The binder covers a patch of helix, neighbouring strands and loops on a DUF3081 domain-containing protein from Gammaproteobacteria. It is a nanobody, with binding loops called CDR1, CDR2 and CDR3. Every structure and binding effect described here comes from computation, not measurement.

Target: MEHKVDIQMVLSAFQKIRDNGQQTEEGFELQGVEAISSMDGYSIVMKDGHATLYLNFHNTFQFDSDTQDHAEALLHQIEEIDRNF

Starting nanobody: QVQLVESGGGSVQAGGSLRLSCAASGSTSNIYNMGWYRQAPGKQRELVAAILNIGVTHYADFVKGRFTISRDNAKNTVYLQMNSLKPEDTAVYYCKAESTSAYDPSEVIDYWGQGTQVTVSS

Predicted starting complex, target first:
Amino acid sequence: MEHKVDIQMVLSAFQKIRDNGQQTEEGFELQGVEAISSMDGYSIVMKDGHATLYLNFHNTFQFDSDTQDHAEALLHQIEEIDRNF
Amino acid sequence: QVQLVESGGGSVQAGGSLRLSCAASGSTSNIYNMGWYRQAPGKQRELVAAILNIGVTHYADFVKGRFTISRDNAKNTVYLQMNSLKPEDTAVYYCKAESTSAYDPSEVIDYWGQGTQVTVSS
Repeated sequence: MEHKVDIQMVLSAFQKIRDNGQQTEEGFELQGVEAISSMDGYSIVMKDGHATLYLNFHNTFQFDSDTQDHAEALLHQIEEIDRNF
Repeated sequence: QVQLVESGGGSVQAGGSLRLSCAASGSTSNIYNMGWYRQAPGKQRELVAAILNIGVTHYADFVKGRFTISRDNAKNTVYLQMNSLKPEDTAVYYCKAESTSAYDPSEVIDYWGQGTQVTVSS
């Protein structure tokens, strides 16, 4: 699924997860969102238990989720992280 | 509008090193990605390396640790340190900047530099 995404907000949230989150095997996790850099040809990957947001090296966002509601929930949580940290 | 000025190109023998610089000027506050592409005669332009404003880097497979991209956010300048140069690295190297649109933060605007020649002789 493809969504209109605020690129600057997503990158800011990624940095906050990296700076404030707990280290995982592949990256960092904060508030239910895992952030991973430079994975499988993507510049960044951000995911929760239901959806994944990819930024490819052409700097377009792509979602992988079963539903639009899951993609929107992930994006909302990313926005909350950017707002709160 | 954004203007990109490349420098640091030139001729070097195989095994040598060069450092490319690309300075961005103008309306630079929304630039989130800068990088280098190259184009050899008769070939398509290809990505070499890119760096996001948050410091995440990406390299083409052919780089194999020989090149390092970095940026100085205070100067809006990106650098490409090229080591262990090979004749097949001979190309025009172009700086690219990607910026979000002032109108729509989900839209991307691409800016390109004029290119700088790198020539690696055997």

Residues are numbered sequentially along each chain, not by an antibody scheme. All replacements are in the binder, and each design is compared with the parent, the best design up to that point.

Does predicted binding go up, go down or stay flat with N33R, T100P and P105S?

Result: Down. In CDR1, Arg33 trades packing on the target's Asn59 for Phe57 and hydrogen bonds to Ser43 and the Asn56 backbone. In CDR3, Pro100 loses threonine's hydrogen bond to the target's Gln8, and Ser105 only grazes its Asp6. These losses may outweigh the gains, and the parent stays.

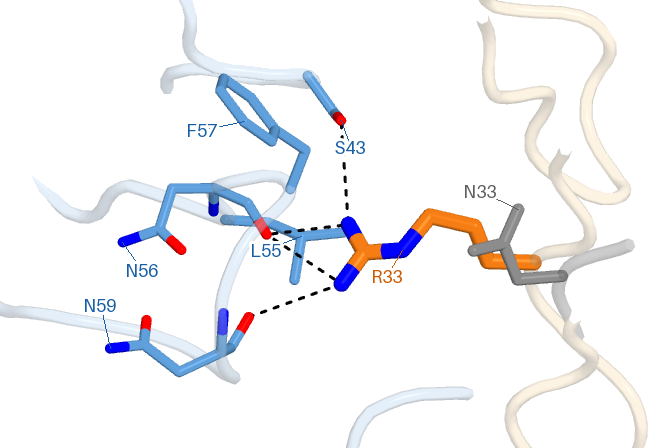
N33R, with the old side chain gray, the new one orange, and target residues including Ser43, Asn56, Phe57 and Asn59 blue. Throughout, dashed lines are the polar contacts of just the one model drawn; the discussion ignores those that don't recur across predictions.

Is the P105R design predicted to bind more tightly or more loosely than the parent?

Result: More tightly. Proline merely packs against the target's Asp6. Arginine adds a salt bridge to it, packing on Gln8 and a backbone hydrogen bond to Ile7, which proline, lacking an amide hydrogen, could not donate. These probably outweigh the lost hydrogen bond from the binder's Asn53 to the target's Gln8. This design becomes the parent.

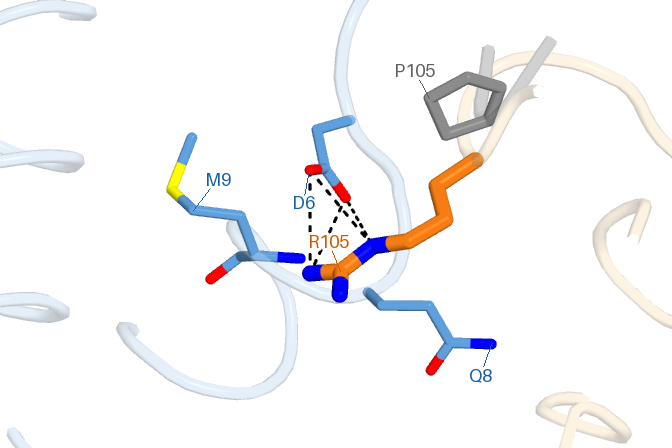
P105R beside the target's Asp6, Gln8 and Met9.

Does H58G, in CDR2, leave predicted affinity intact?

Result: Yes, it is about the same. Histidine rests on the target's Gly41 and Phe57, whereas glycine only brushes Tyr42 and Phe57, so that packing seems dispensable. The parent keeps histidine.

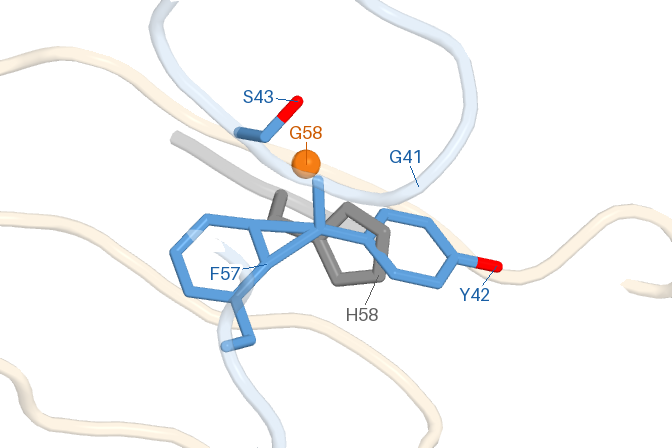
H58G near the target's Gly41, Tyr42 and Phe57.

Are N33S and R105H likely to hurt the interaction?

Result: No, predicted binding hardly changes. Ser33 gains a hydrogen bond to the target's Asn59. His105 loses the salt bridge but keeps the packing on the target's Asp6 and Gln8 and the backbone bond to Ile7. Gain and loss may cancel, or the charge may matter little. Neither replacement is kept.

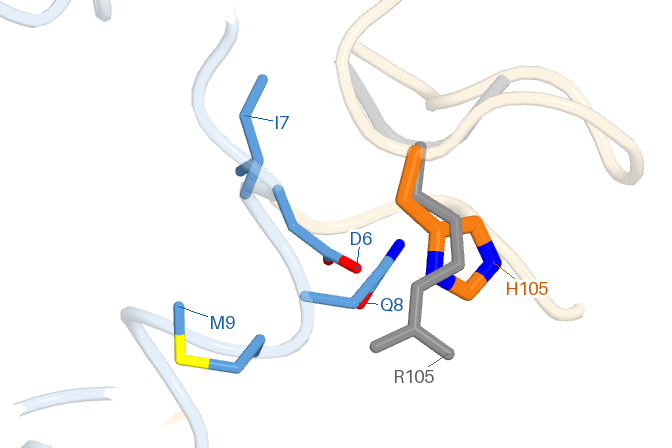
R105H with the target's Asp6, Ile7 and Gln8.

Up, down or flat: what does N53F, in CDR2, do to predicted binding?

Result: Down. Asparagine lies lightly against the target's Gln8 and Leu11, while phenylalanine packs on Leu11. That added hydrophobic contact does not explain the decline. Asn53 stays.

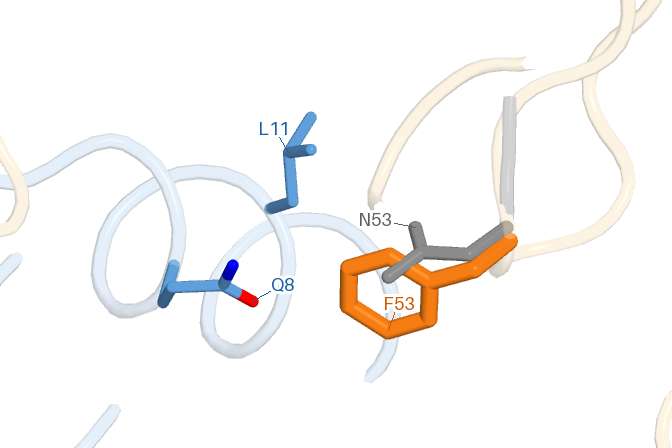
N53F next to the target's Gln8 and Leu11.

Do H58G and R105G make a tighter or a looser binder in the model?

Result: Looser. Gly58 gives up the target's Gly41 and Phe57. Gly105 keeps the backbone bond to the target's Ile7 but loses all side-chain contact with Asp6 and Gln8. Since H58G alone is neutral, removing arginine is the likelier cause. The parent stands.

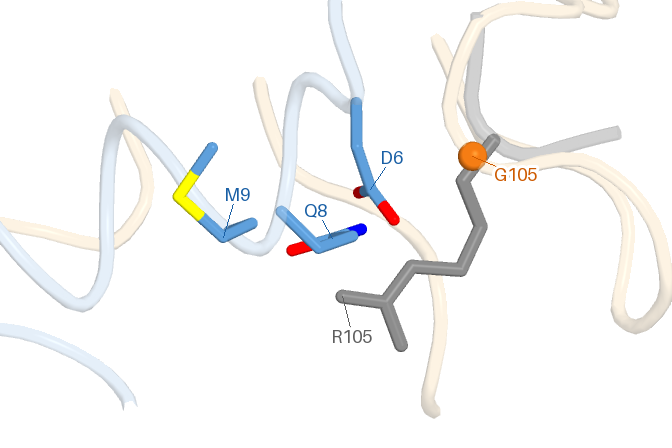
R105G beside the target's Asp6 and Gln8.

Does predicted affinity survive L52H and H58W, both in CDR2?

Result: No, it drops sharply. Leu52 packs on the target's Leu11 and Leu55, but the more polar histidine leaves them for Phe57. Trp58 also lies on the target's Phe57, along with Tyr42. Lost hydrophobic packing or crowding by two rings could be responsible. Both are discarded.

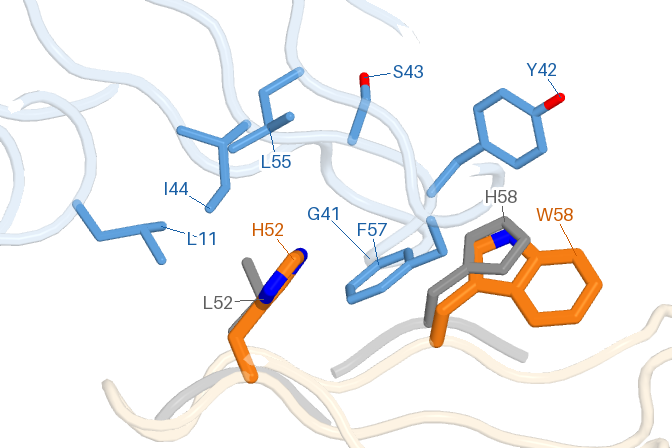
L52H and H58W among the target's Leu11, Tyr42, Leu55 and Phe57.

Would you expect N53L, R105S and S106T to harm the interaction?

Result: Yes, predicted binding suffers badly. Leu53 hardly reaches the target's Gln8, and Ser105 exchanges arginine's contacts for a hydrogen bond to Asp6. Thr106 shifts from the target's Lys4 and Val5 to Val5 and Asp6, and the binder's Asp104 loses its salt bridge to Lys4. CDR3's hold seems to loosen, though no single replacement can be blamed. None is kept.

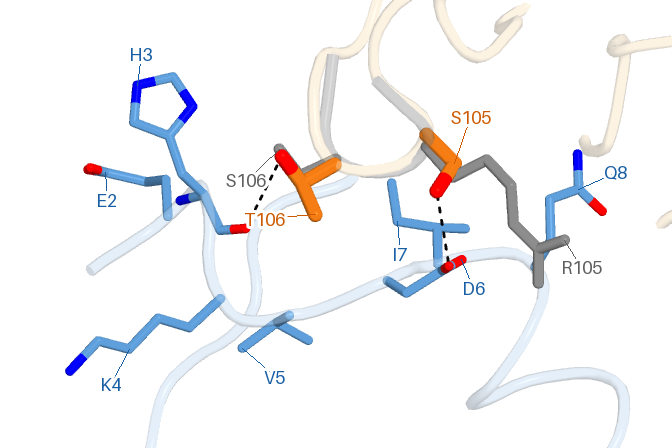
R105S and S106T along the target's Lys4, Val5, Asp6 and Ile7.

Do Y103S, D104N and R105G, all in CDR3, send predicted binding up, down or nowhere?

Result: Down. Position 103 makes no lasting target contact before or after. Neutral Asn104 loses the salt bridge to the target's Lys4, and Gly105 retains only the backbone bond to Ile7. Removing both charge pairs is a plausible cause. The parent is unchanged.

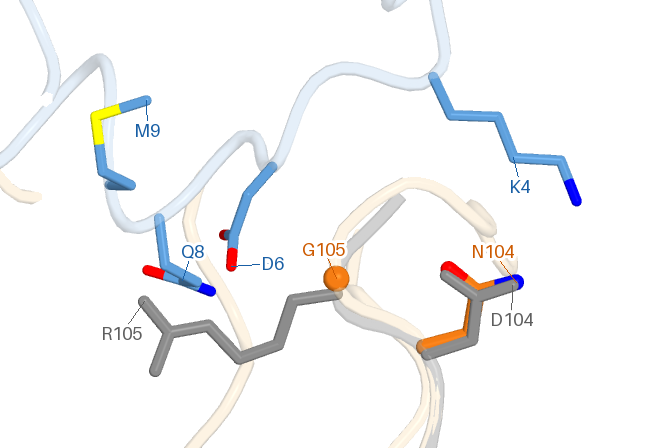
D104N and R105G facing the target's Lys4, Asp6 and Gln8.

Is predicted binding tighter or looser with Y32F, I54V and S106N, one in each CDR?

Result: Tighter. Phe32, without tyrosine's hydroxyl, still packs on the target's Ile7 and Leu11 and adds Asn59. The smaller Val54 lets go of the target's Gln15 but keeps Leu11, Phe14 and a backbone hydrogen bond to Arg18. Asn106 holds the target's Lys4 but not Val5.

Elsewhere, the binder's Val56, Thr57 and Thr100 lose contacts with the target's Ile44, Ser38 and Ile7, respectively. The contacts do not clearly explain the gain, but all three replacements enter the parent.

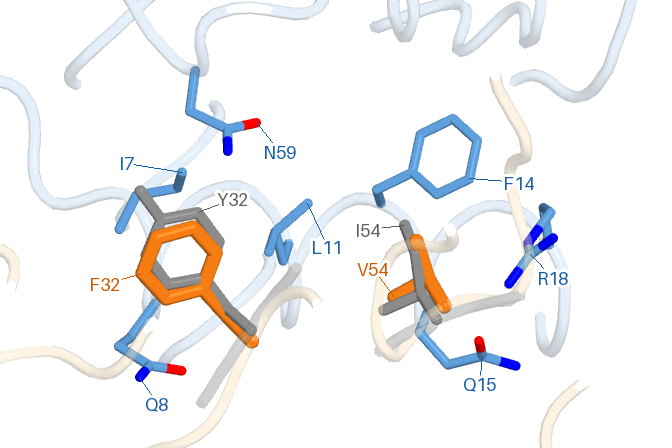
Y32F and I54V against the target's Ile7, Leu11, Phe14, Arg18 and Asn59.

Do N33D and T57A leave predicted affinity where it is?

Result: No, it increases. Asn33 only skims the target's Asn59, whereas aspartate, a good acceptor, hydrogen-bonds to it. In CDR2, position 57 stays at the edge of the target's Ser38 with either side chain. The new bond is the likelier explanation, although it is not tested separately. Both replacements carry forward.

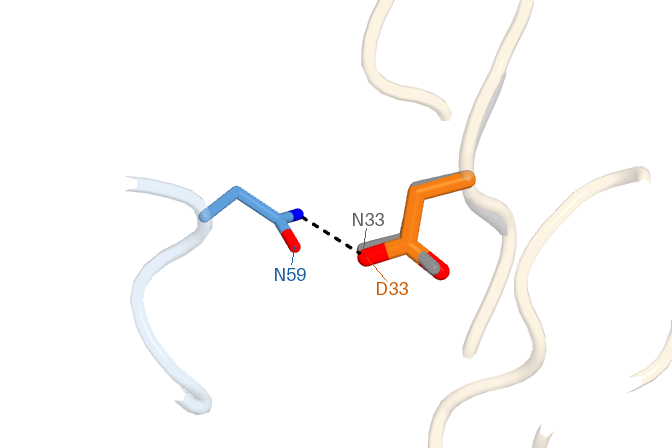
N33D beside the target's Asn59.

Is D33I likely to damage the interaction?

Result: Yes, predicted binding is far weaker. Isoleucine cannot make the side-chain hydrogen bond to the target's Asn59 and scarcely meets it. Packing on the target's Ile44 also passes from the binder's Leu52 to its Val56. This position appears to need a polar group, and Asp33 stays.

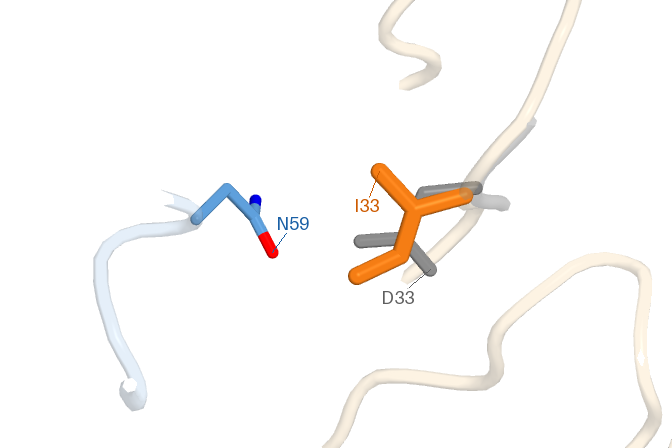
D33I beside the target's Asn59.

Up, down or flat: where does predicted binding go with D33E and L52A?

Result: Far down. The model finds no reliable bound arrangement, so new contacts cannot be read. Glutamate may be too long for the bond to the target's Asn59, and alanine too short to replace leucine against Leu11 and Ile44. The parent remains.

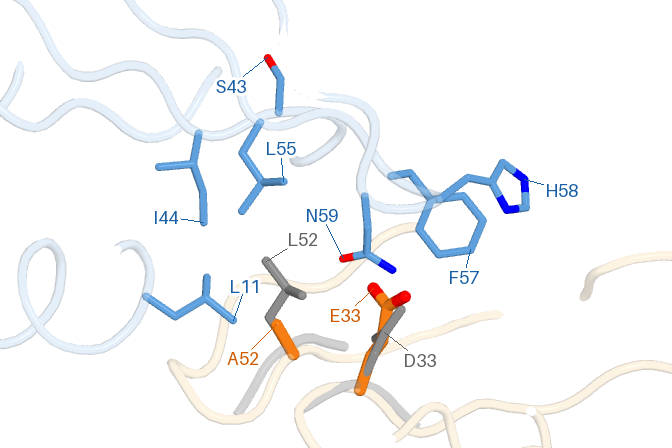
D33E and L52A near the target's Leu11, Ile44 and Asn59.

Should D33T and L52K give a tighter or a looser binder?

Result: Much looser, the model predicts. Thr33 loses the hydrogen bond to the target's Asn59. Lys52 makes one instead and packs on the target's Leu55, but abandons Leu11 and Ile44. Reaching Asn59 is apparently not enough, and a charge probably suits this hydrophobic spot poorly. Neither is adopted.

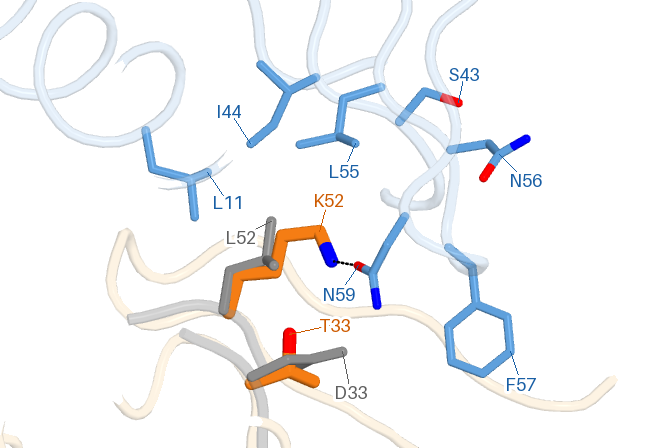
D33T and L52K with the target's Leu11, Ile44, Leu55 and Asn59.

Is predicted affinity preserved with V54Q?

Result: No, it falls steeply, and the binder's placement becomes uncertain. Valine, like the earlier isoleucine, lies on the target's Leu11 and Phe14. A longer, polar glutamine is probably a poor match for that nonpolar face of the helix. Val54 stays.

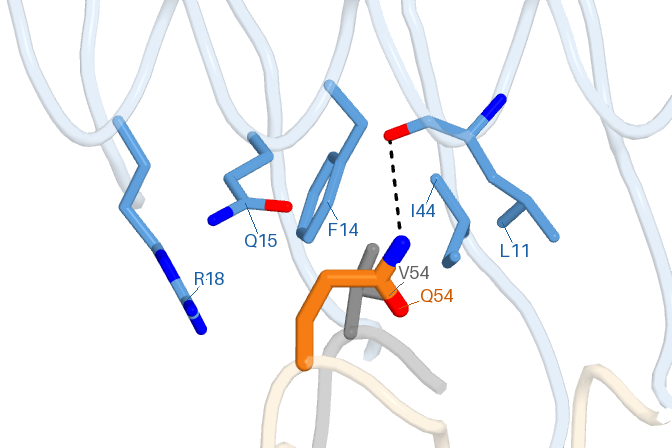
V54Q by the target's Leu11, Phe14 and Arg18.

Are V56W and A57S, in CDR2, likely to hurt binding?

Result: Yes, the predicted loss is large, with no trustworthy complex. Val56 nestles against the target's Phe14, Ser37 and Ser43, while Ala57 just brushes Ser38. Tryptophan's bulk is the stronger suspect, since position 57 tolerates both threonine and alanine. The parent is retained.

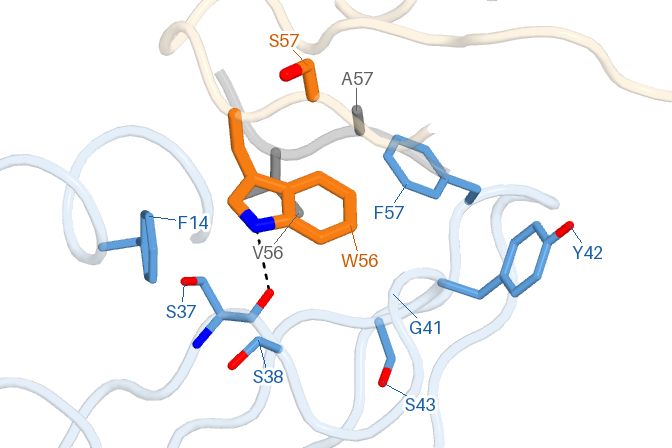
V56W and A57S near the target's Phe14, Ser37, Ser38 and Ser43.

Does N53L move predicted binding up, down or not at all?

Result: Far down, and the model cannot settle on a binding position. Asn53 has only slight contact with the target's Gln8 and Leu11, so contacts do not account for this. As phenylalanine also does worse, asparagine may help shape CDR2. It stays.

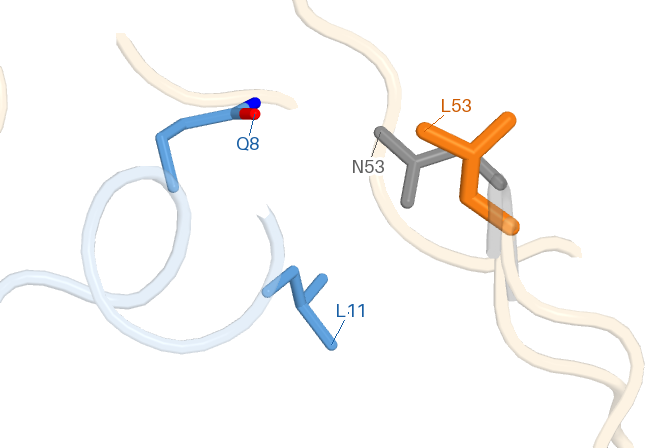
N53L next to the target's Gln8 and Leu11.

The best design overall carries Y32F, N33D, I54V, T57A, P105R and S106N. It is predicted to bind far better than the starting nanobody, with a confidently modelled interface.

Final nanobody: QVQLVESGGGSVQAGGSLRLSCAASGSTSNIFDMGWYRQAPGKQRELVAAILNVGVAHYADFVKGRFTISRDNAKNTVYLQMNSLKPEDTAVYYCKAESTSAYDRNEVIDYWGQGTQVTVSS

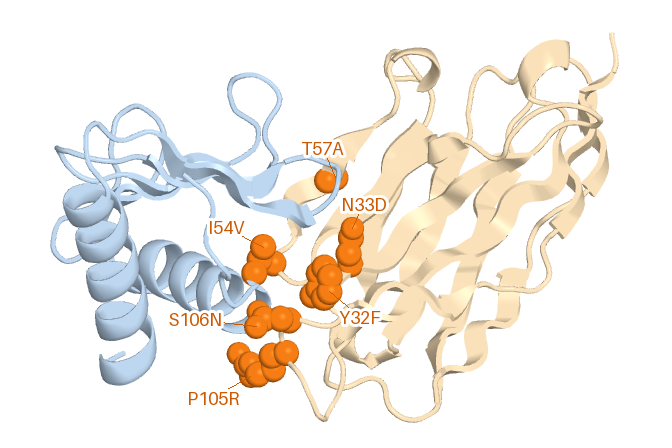
The final complex, with the target pale blue, the binder pale orange and side chains that differ from the start as orange spheres.

For this target, the predictions favor compact hydrophobic side chains at binder positions 52, 54 and 56, covering the target's Leu11, Phe14 and Ile44, with an aromatic ring at 32 against Ile7 and Leu11. They favor a short hydrogen-bonding residue at 33, aspartate in the best design, which joins the binder's Glu98 in holding the target's Asn59. At 105 they favor a side chain that spans the target's Asp6 and Gln8, with arginine adding a salt bridge. The binder's Asn30 and Thr100 also hydrogen-bond to that glutamine.

Positions 57 and 58 appear more forgiving. The predictions argue against hydrophobic replacements at 33 or 53 and glutamine at 54. On the less direct evidence of combined replacements, they also discourage small or polar residues at 52, bulk at 56 and very small residues at 105.